Q: Which surface of the target, a bacterial DUF4926 domain-containing protein, does this 89-residue minibinder cover?

Target: MLPDIGDIIELITSIPEKNLNAGLCGTVVHSHSNDIYEIEFTNEKGETMDFLSLHKKYFMVVWKSETKQWIPIAEQTSSLVAGMPDDVARQVLDFARFLSFRYRKTA

Starting binder: DDDDDDDDKSVEELREELEALWDEFIKKVKELPESEVDLQDAARKLIRKVVRVLVNPGASKKTLKKYRKKLREAIEILTITIEIARAAQ

The predicted pose of the binder on its target:
Amino acid sequence: MLPDIGDIIELITSIPEKNLNAGLCGTVVHSHSNDIYEIEFTNEKGETMDFLSLHKKYFMVVWKSETKQWIPIAEQTSSLVAGMPDDVARQVLDFARFLSFRYRKTA
Amino acid sequence: DDDDDDDDKSVEELREELEALWDEFIKKVKELPESEVDLQDAARKLIRKVVRVLVNPGASKKTLKKYRKKLREAIEILTITIEIARAAQ
């Protein structure tokens, strides 16, 4: 999925020198060549924390401006797992199996 | 009569208008020359603010009307600026 202006993204890589942690959301405010996008990050009060030009590999799209729709949770989860080493991805799968068992027992 | 139309509009109607203006605005932003540094900066700030409204299903009529006005004004400025830039070629 290609990012576009107006999309909301979530960092999948922390940027310690900017105090920007993985999981933080930002808005694509400009598009550059070579898969570089300018992102505006804001705090929960809506105040700008930073503007940063990032390659698309550092984030995932979570809301699409074109469709005005959130990316489904399952698709977001798949995007996160796709960026993990195989041993870490297996741990995610094991946890998902555990939760699936737990959910079915309490439903 | 125009004011009466705004008074009668539902949240859904205002949201549909805002979404249509958003699509036009983004089209204009993509056409704006990169050399228009001040307008590019202003557009980036407006983009984030409108996105925050678009993702909030609880946005008030007041908020929707506010950003409808801001997008209309932005589209007008962008359109004129793009036309002038093209004519100067």

A: Mostly strands, with some adjoining loops. The binder's first two helices lie across a largely nonpolar patch formed by the target's Ile5, Gly6, Ile8, Thr27, Val29, Trp63 and Trp70, with charged Asp4, Glu38, Glu40 and Lys68 around it. All structures and binding changes here are computed, not measured.

Q: One mutant changes binder glutamate 34 to lysine and valine 51 to threonine. Glu34 hydrogen-bonds to target His30, and Val51 packs against target Gly6, Ile8, Thr27 and Trp63. Does this favour or disfavour binding?

A: It strongly disfavours predicted binding. Lys34 keeps a hydrogen bond to His30, while Thr51 loses Gly6. A hydroxyl may be unwelcome in that nonpolar spot, though either substitution could be responsible.

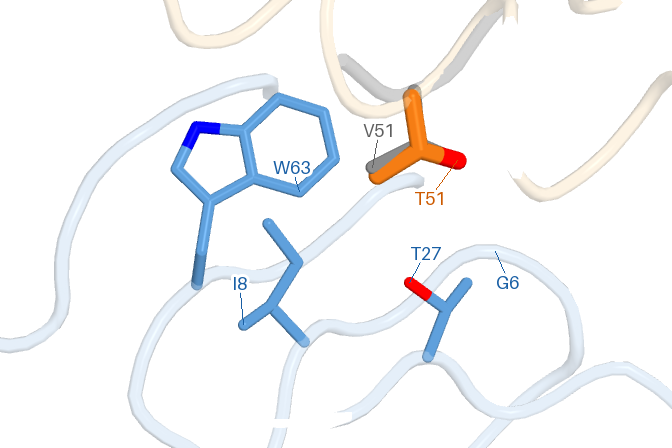
Valine 51 to threonine beside target Gly6, Ile8, Thr27 and Trp63, with the old side chain gray, the new one orange and target residues blue. The close-ups each come from a single predicted structure, whose polar contacts are dashed; the text follows the consensus of the predictions, so the two can differ.

Q: Take arginine 44 to tyrosine with arginine 48 to methionine. Arg44 touches target Val29 and pairs with Glu38; Arg48 pairs with target Glu40 and contacts Thr42 and the Gly46 backbone. Does binding go down?

A: Yes, it is predicted to fall sharply, and no reliable bound arrangement emerges. Removing both positive charges from beside the target's glutamates is a plausible cause.

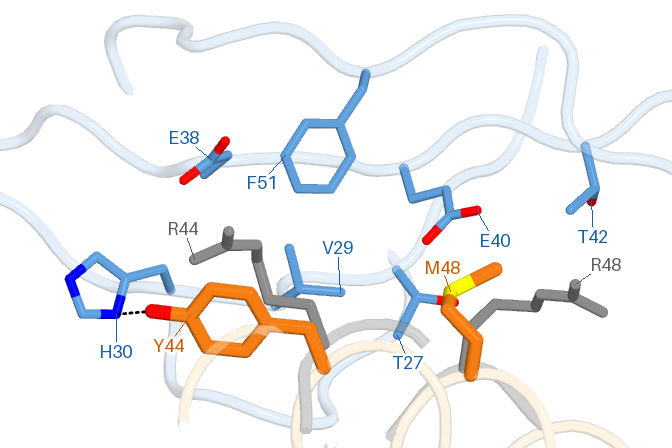
Arginine 44 to tyrosine and arginine 48 to methionine near target Val29, Glu38, Glu40 and Thr42.

Q: Next are lysine 30 to arginine, arginine 44 to phenylalanine and arginine 52 to lysine. Lys30 pairs with target Asp4 and rests on Ile5, Arg44 pairs with Glu38, and Arg52 grazes the target around Gly46. Which way does binding move?

A: Steeply downward in the prediction, with the binder's placement uncertain. Only Phe44 removes a charge, which makes it a suspect, but it is not tested alone.

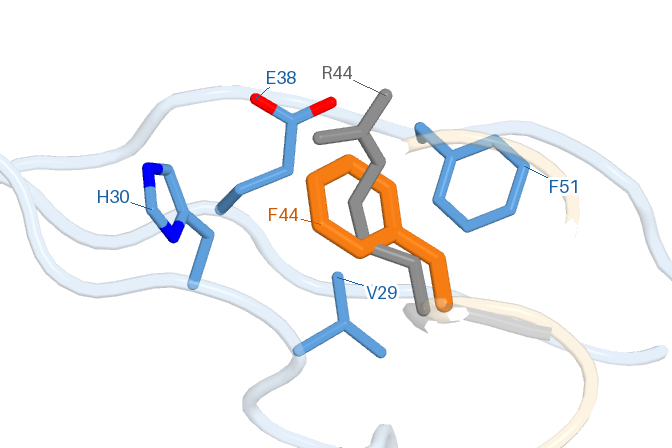
Arginine 44 to phenylalanine near target Val29, His30 and Glu38.

Q: What about aspartate 8 to glycine, arginine 48 to alanine and leucine 78 to aspartate? Only Arg48 has steady target contacts, with Glu40, Thr42 and Gly46. Is affinity pushed up or down?

A: Up, as modelled, and this mutant becomes the parent sequence. Ala48 still touches Glu40, while Gly8 and Asp78 make no lasting contact. Binder Arg44 gains target His30, and binder Glu34 loses its hydrogen bond to it. Arg48's salt bridge appears dispensable, but the contacts don't explain the gain or show which substitution earns it.

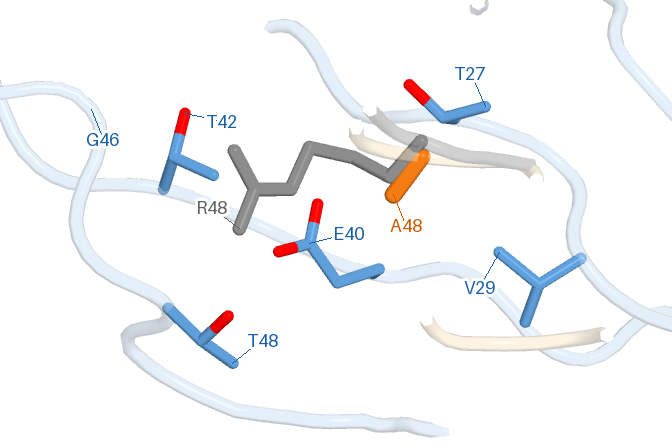
Arginine 48 to alanine near target Glu40, Thr42 and Gly46.

Q: Glu19 lies against target Lys68, Lys30 holds Asp4 and Ile5, and Glu34 now skims His30. With glutamate 19 to valine, lysine 30 to glutamine and glutamate 34 to tyrosine, would the binder hold more firmly?

A: No, much less firmly, the model suggests. Val19 still meets Lys68, but Tyr34 finds no steady partner, and Gln30 only brushes Ile5. Losing the salt bridge to Asp4 probably contributes.

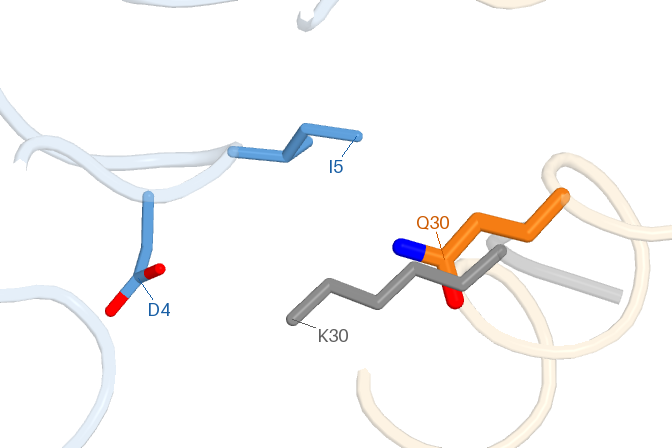
Lysine 30 to glutamine beside target Asp4 and Ile5.

Q: Consider glutamate 34 to glutamine with isoleucine 47 to glutamate. Glu34 is marginal, while Ile47 packs against target Ile5 and Val29. Is binding favoured?

A: It is heavily disfavoured in the prediction. The binder adopts a different pose, with Glu47 paired to target Lys68 and Gln34 making no steady contact. A charge presumably cannot settle on the greasy surface that isoleucine covers.

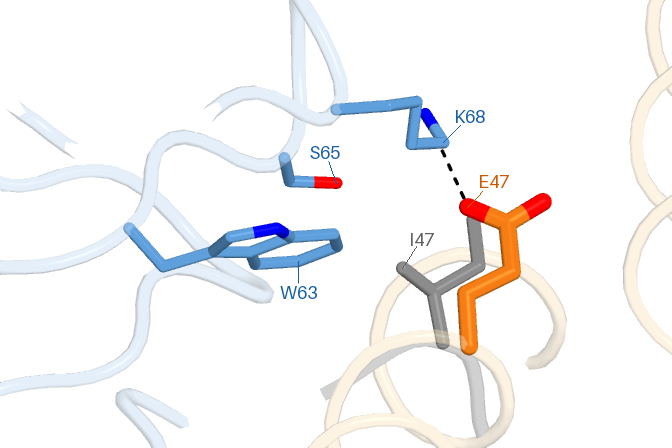
Isoleucine 47 to glutamate near target Trp63, Ser65 and Lys68, with the old binder overlaid on the new pose.

Q: Another mutant has isoleucine 47 to phenylalanine, alanine 48 to serine and valine 51 to asparagine. Ile47 and Val51 cover the target's nonpolar patch, and Ala48 touches Glu40. Does binding drop?

A: Yes, the computed drop is large, and the model cannot place the binder with confidence. Extra bulk at 47 or a polar amide at 51 could each spoil close packing.

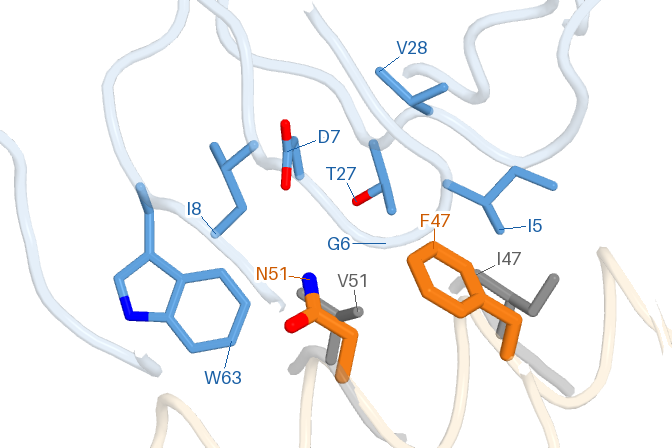
Isoleucine 47 to phenylalanine and valine 51 to asparagine, overlaid on the parent's pose near target Ile5, Gly6, Ile8 and Trp63.

Q: Glu19 touches target Lys68, Asp23 forms a salt bridge with it, and Leu54 rests on target Trp63. Where do glutamate 19 to glycine, aspartate 23 to valine and leucine 54 to asparagine send binding?

A: Far downward, by prediction. Gly19 hardly reaches Lys68, Val23 loses it, and binder Trp22 drops its hydrogen bond to target Ser65. Asn54 still touches Trp63. Stripping the acids from around Lys68 may be costly, as may a polar group against tryptophan or glycine within a helix.

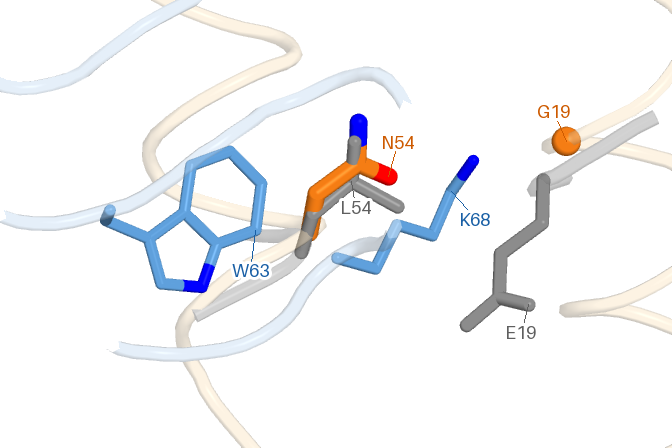
Leucine 54 to asparagine and glutamate 19 to glycine near target Trp63 and Lys68.

Q: Arg44 packs against target Val29 and His30 and pairs with Glu38. Does arginine 44 to lysine, alone, raise or lower affinity?

A: It raises the predicted affinity, and Lys44 joins the parent sequence. It keeps those contacts and also packs against Glu38. The slimmer side chain may fit more closely while supplying the same charge.

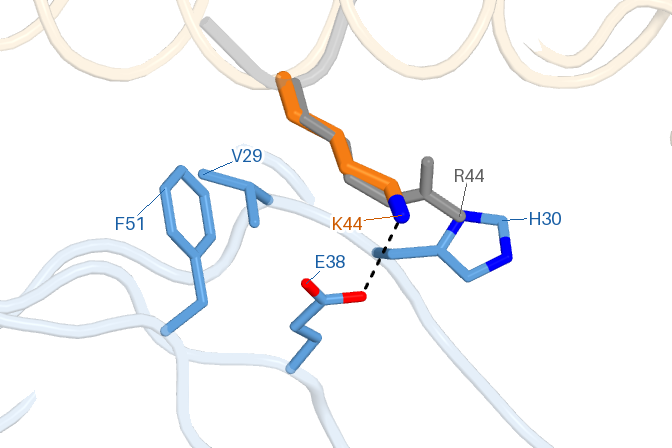
Arginine 44 to lysine beside target Val29, His30 and Glu38.

Q: Lys30 and Lys44 pair with target Asp4 and Glu38, and Val55 touches target Ile8, Trp63 and Trp70. Would lysine 30 to isoleucine, lysine 44 to alanine and valine 55 to asparagine give a firmer hold?

A: No, a far weaker one is expected, and no dependable pose is found. Both lysines' salt bridges become impossible and a branched side chain leaves the tryptophans, so the blame cannot be divided.

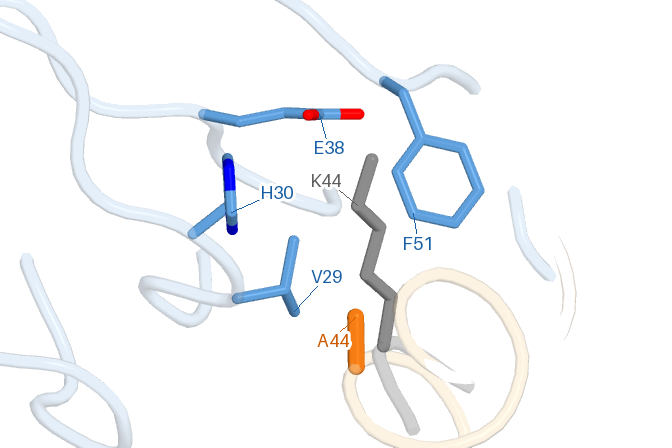
Lysine 44 to alanine, overlaid on the parent's pose near target Val29, His30 and Glu38.

Q: Ile26 only grazes target Ile5, as Glu34 and binder Gln40 do His30. Do isoleucine 26 to valine, glutamate 34 to isoleucine and glutamine 40 to phenylalanine favour binding?

A: They disfavour it in the model. Val26 packs against Ile5 and Phe40 against His30, while Ile34 has no steady partner. Binder Lys44 loses its packing on His30, and binder Arg52 its packing on target Gly46. Perhaps the new ring displaces more useful contacts.

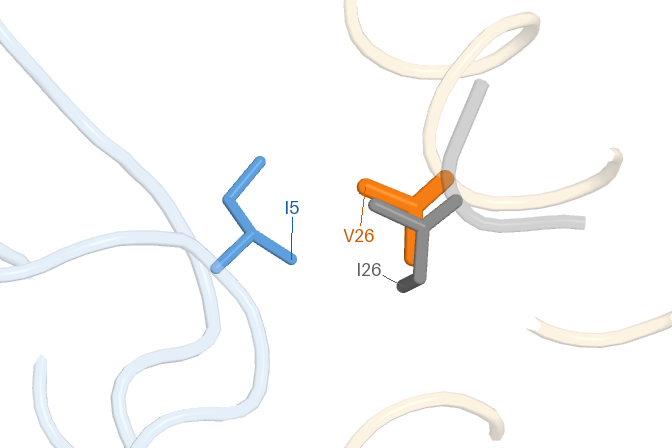
Isoleucine 26 to valine beside target Ile5.

Q: Now take glutamate 19 to asparagine with lysine 30 to tryptophan, at the contacts with target Lys68 and with Asp4 and Ile5, respectively. Does binding fall?

A: Yes, greatly in the prediction, which leaves the binder's position unresolved. Tryptophan cannot pair with Asp4 and may be too bulky, though Asn19 also removes a charge.

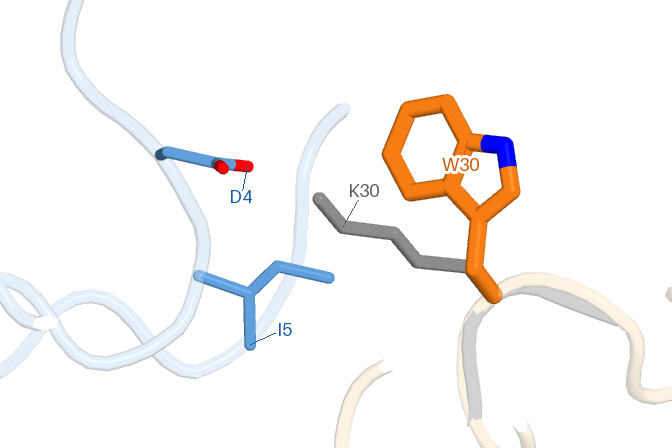
Lysine 30 to tryptophan, overlaid on the parent's pose near target Asp4 and Ile5.

Q: In which direction does glutamate 19 to aspartate, at that same Lys68 contact, push binding?

A: Predicted binding stays put, and the parent sequence is kept. Asp19 still touches Lys68, while binder Trp22 trades its hydrogen bond to target Ser65 for packing. Either length of acid seems to serve.

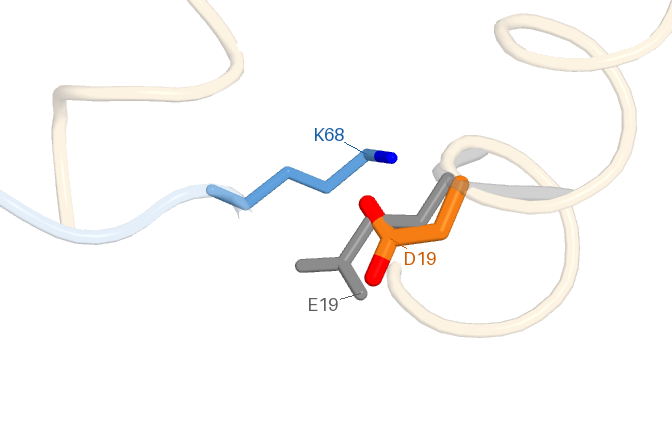
Glutamate 19 to aspartate beside target Lys68.

Q: In the parent sequence, Arg52 pairs with target Glu40, packs against Gly46 and hydrogen-bonds to its backbone. Does arginine 52 to histidine move affinity up or down?

A: Neither, the model suggests, so Arg52 stays. His52 keeps the Gly46 packing and hydrogen-bonds to target Thr42, and binder Glu34 regains its bond to His30. These may offset the lost salt bridge.

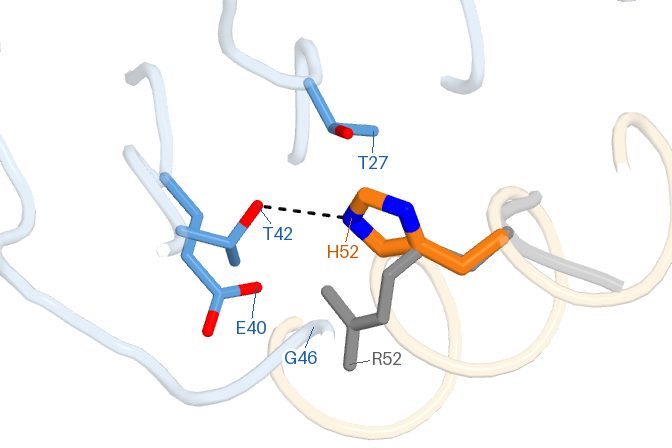
Arginine 52 to histidine near target Glu40, Thr42 and Gly46.

Q: Trp22 packs against target Gly6 and hydrogen-bonds to Ser65, while Val55 meets Ile8, Trp63 and Trp70. With tryptophan 22 to phenylalanine and valine 55 to threonine, would the binder hold more firmly?

A: Yes, more firmly by prediction, and both enter the parent sequence. Phe22 keeps Gly6 without the hydrogen bond, and Thr55, shaped like valine, keeps the same partners. Binder Ile26 now packs against target Ile5, and binder Leu54 against Lys68. The smaller ring may let the helices settle closer, but neither substitution is isolated.

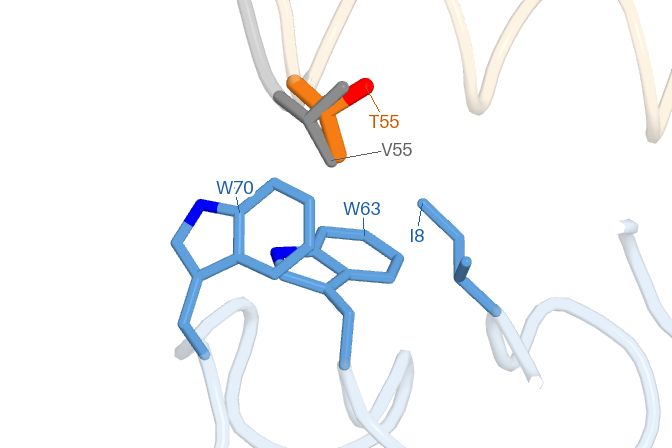
Valine 55 to threonine beside target Ile8, Trp63 and Trp70.

Q: Does lysine 30 to serine alone, where the lysine holds target Asp4 and Ile5, favour or disfavour binding?

A: It disfavours modelled binding. Ser30 has no steady contact, probably being too short to reach Ile5 and lacking a charge for Asp4.

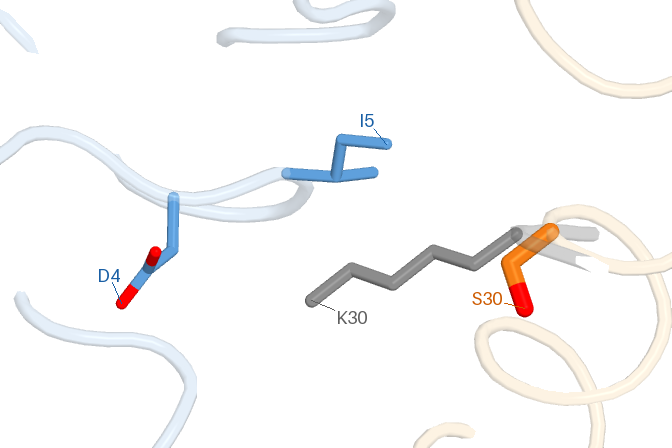
Lysine 30 to serine near target Asp4 and Ile5.

Q: Val51 sits among target Gly6, Ile8, Thr27 and Trp63. After valine 51 to phenylalanine, does binding go down?

A: Yes, the predicted loss is large, with no trustworthy pose. Phenylalanine is also nonpolar, so size is the likely trouble: the site seems to fit little more than valine.

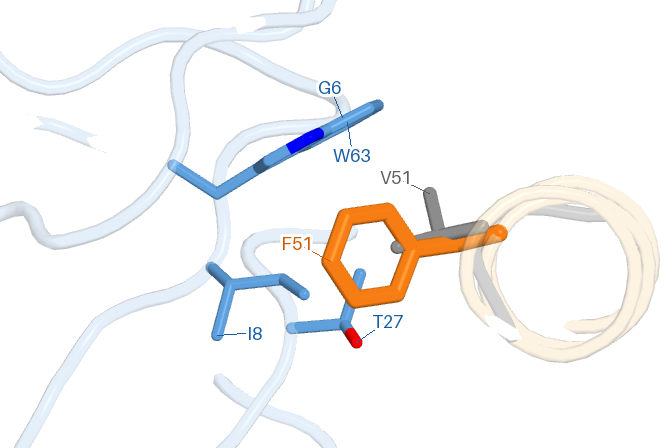
Valine 51 to phenylalanine, overlaid on the parent's pose among target Gly6, Ile8, Thr27 and Trp63.

Q: Ile26 packs against target Ile5. Which way does isoleucine 26 to leucine take binding?

A: It stays about level in the prediction, so Ile26 remains. Leu26 makes the same contact, suggesting that the exact branching matters little.

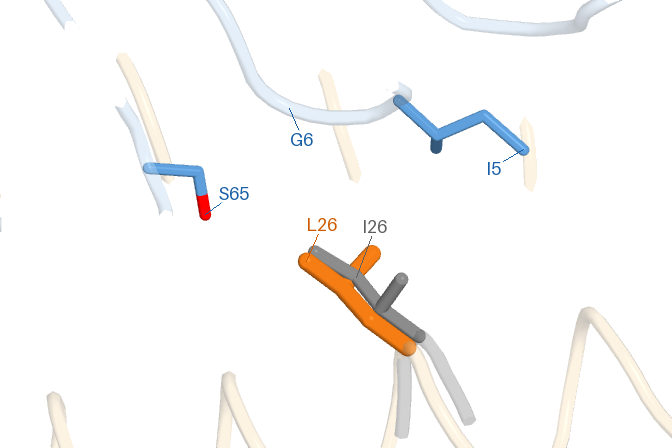
Isoleucine 26 to leucine near target Ile5, Gly6 and Ser65.

Q: Which design comes out best overall?

A: The parent sequence carrying Gly8, Phe22, Lys44, Ala48, Thr55 and Asp78. It is predicted to bind far better than the starting binder, with a confidently modelled interface.

Final binder: DDDDDDDGKSVEELREELEALFDEFIKKVKELPESEVDLQDAAKKLIAKVVRVLTNPGASKKTLKKYRKKLREAIEIDTITIEIARAAQ

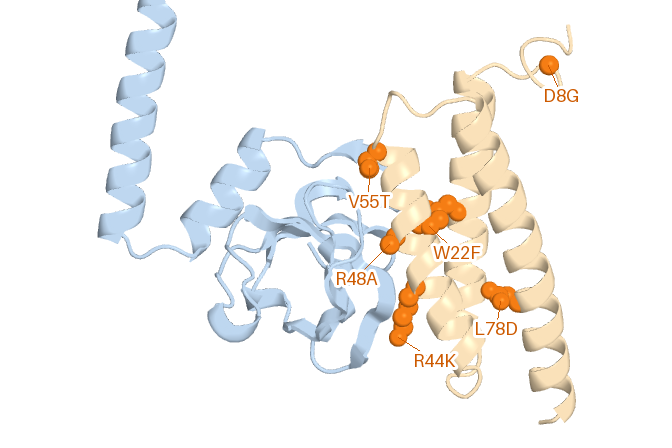
The final complex, with the target pale blue, the binder pale orange and side chains that differ from the start as orange spheres.

Q: So what does this target want from a binder?

A: The predictions favour a snug, mostly nonpolar centre. Binder Val51 fits among target Gly6, Ile8, Thr27 and Trp63, and Ile47 covers target Ile5 and Val29. Around them, Phe22 lies on Gly6, isoleucine or leucine at 26 on Ile5, and Leu54 and Thr55 on Trp63.

At the rim they favour complementary charges: binder Lys30 for target Asp4, lysine over arginine at 44 for target Glu38, and acids at 19 and 23 near target Lys68. The target's Glu40 seems less demanding, since alanine serves at binder position 48 and histidine at 52.

They argue against a large ring at 51 or cutting Lys30 back to serine. Less certainly, because those substitutions come in groups, they also discourage polar residues at 47, 51 or 54 and uncharged ones at 44.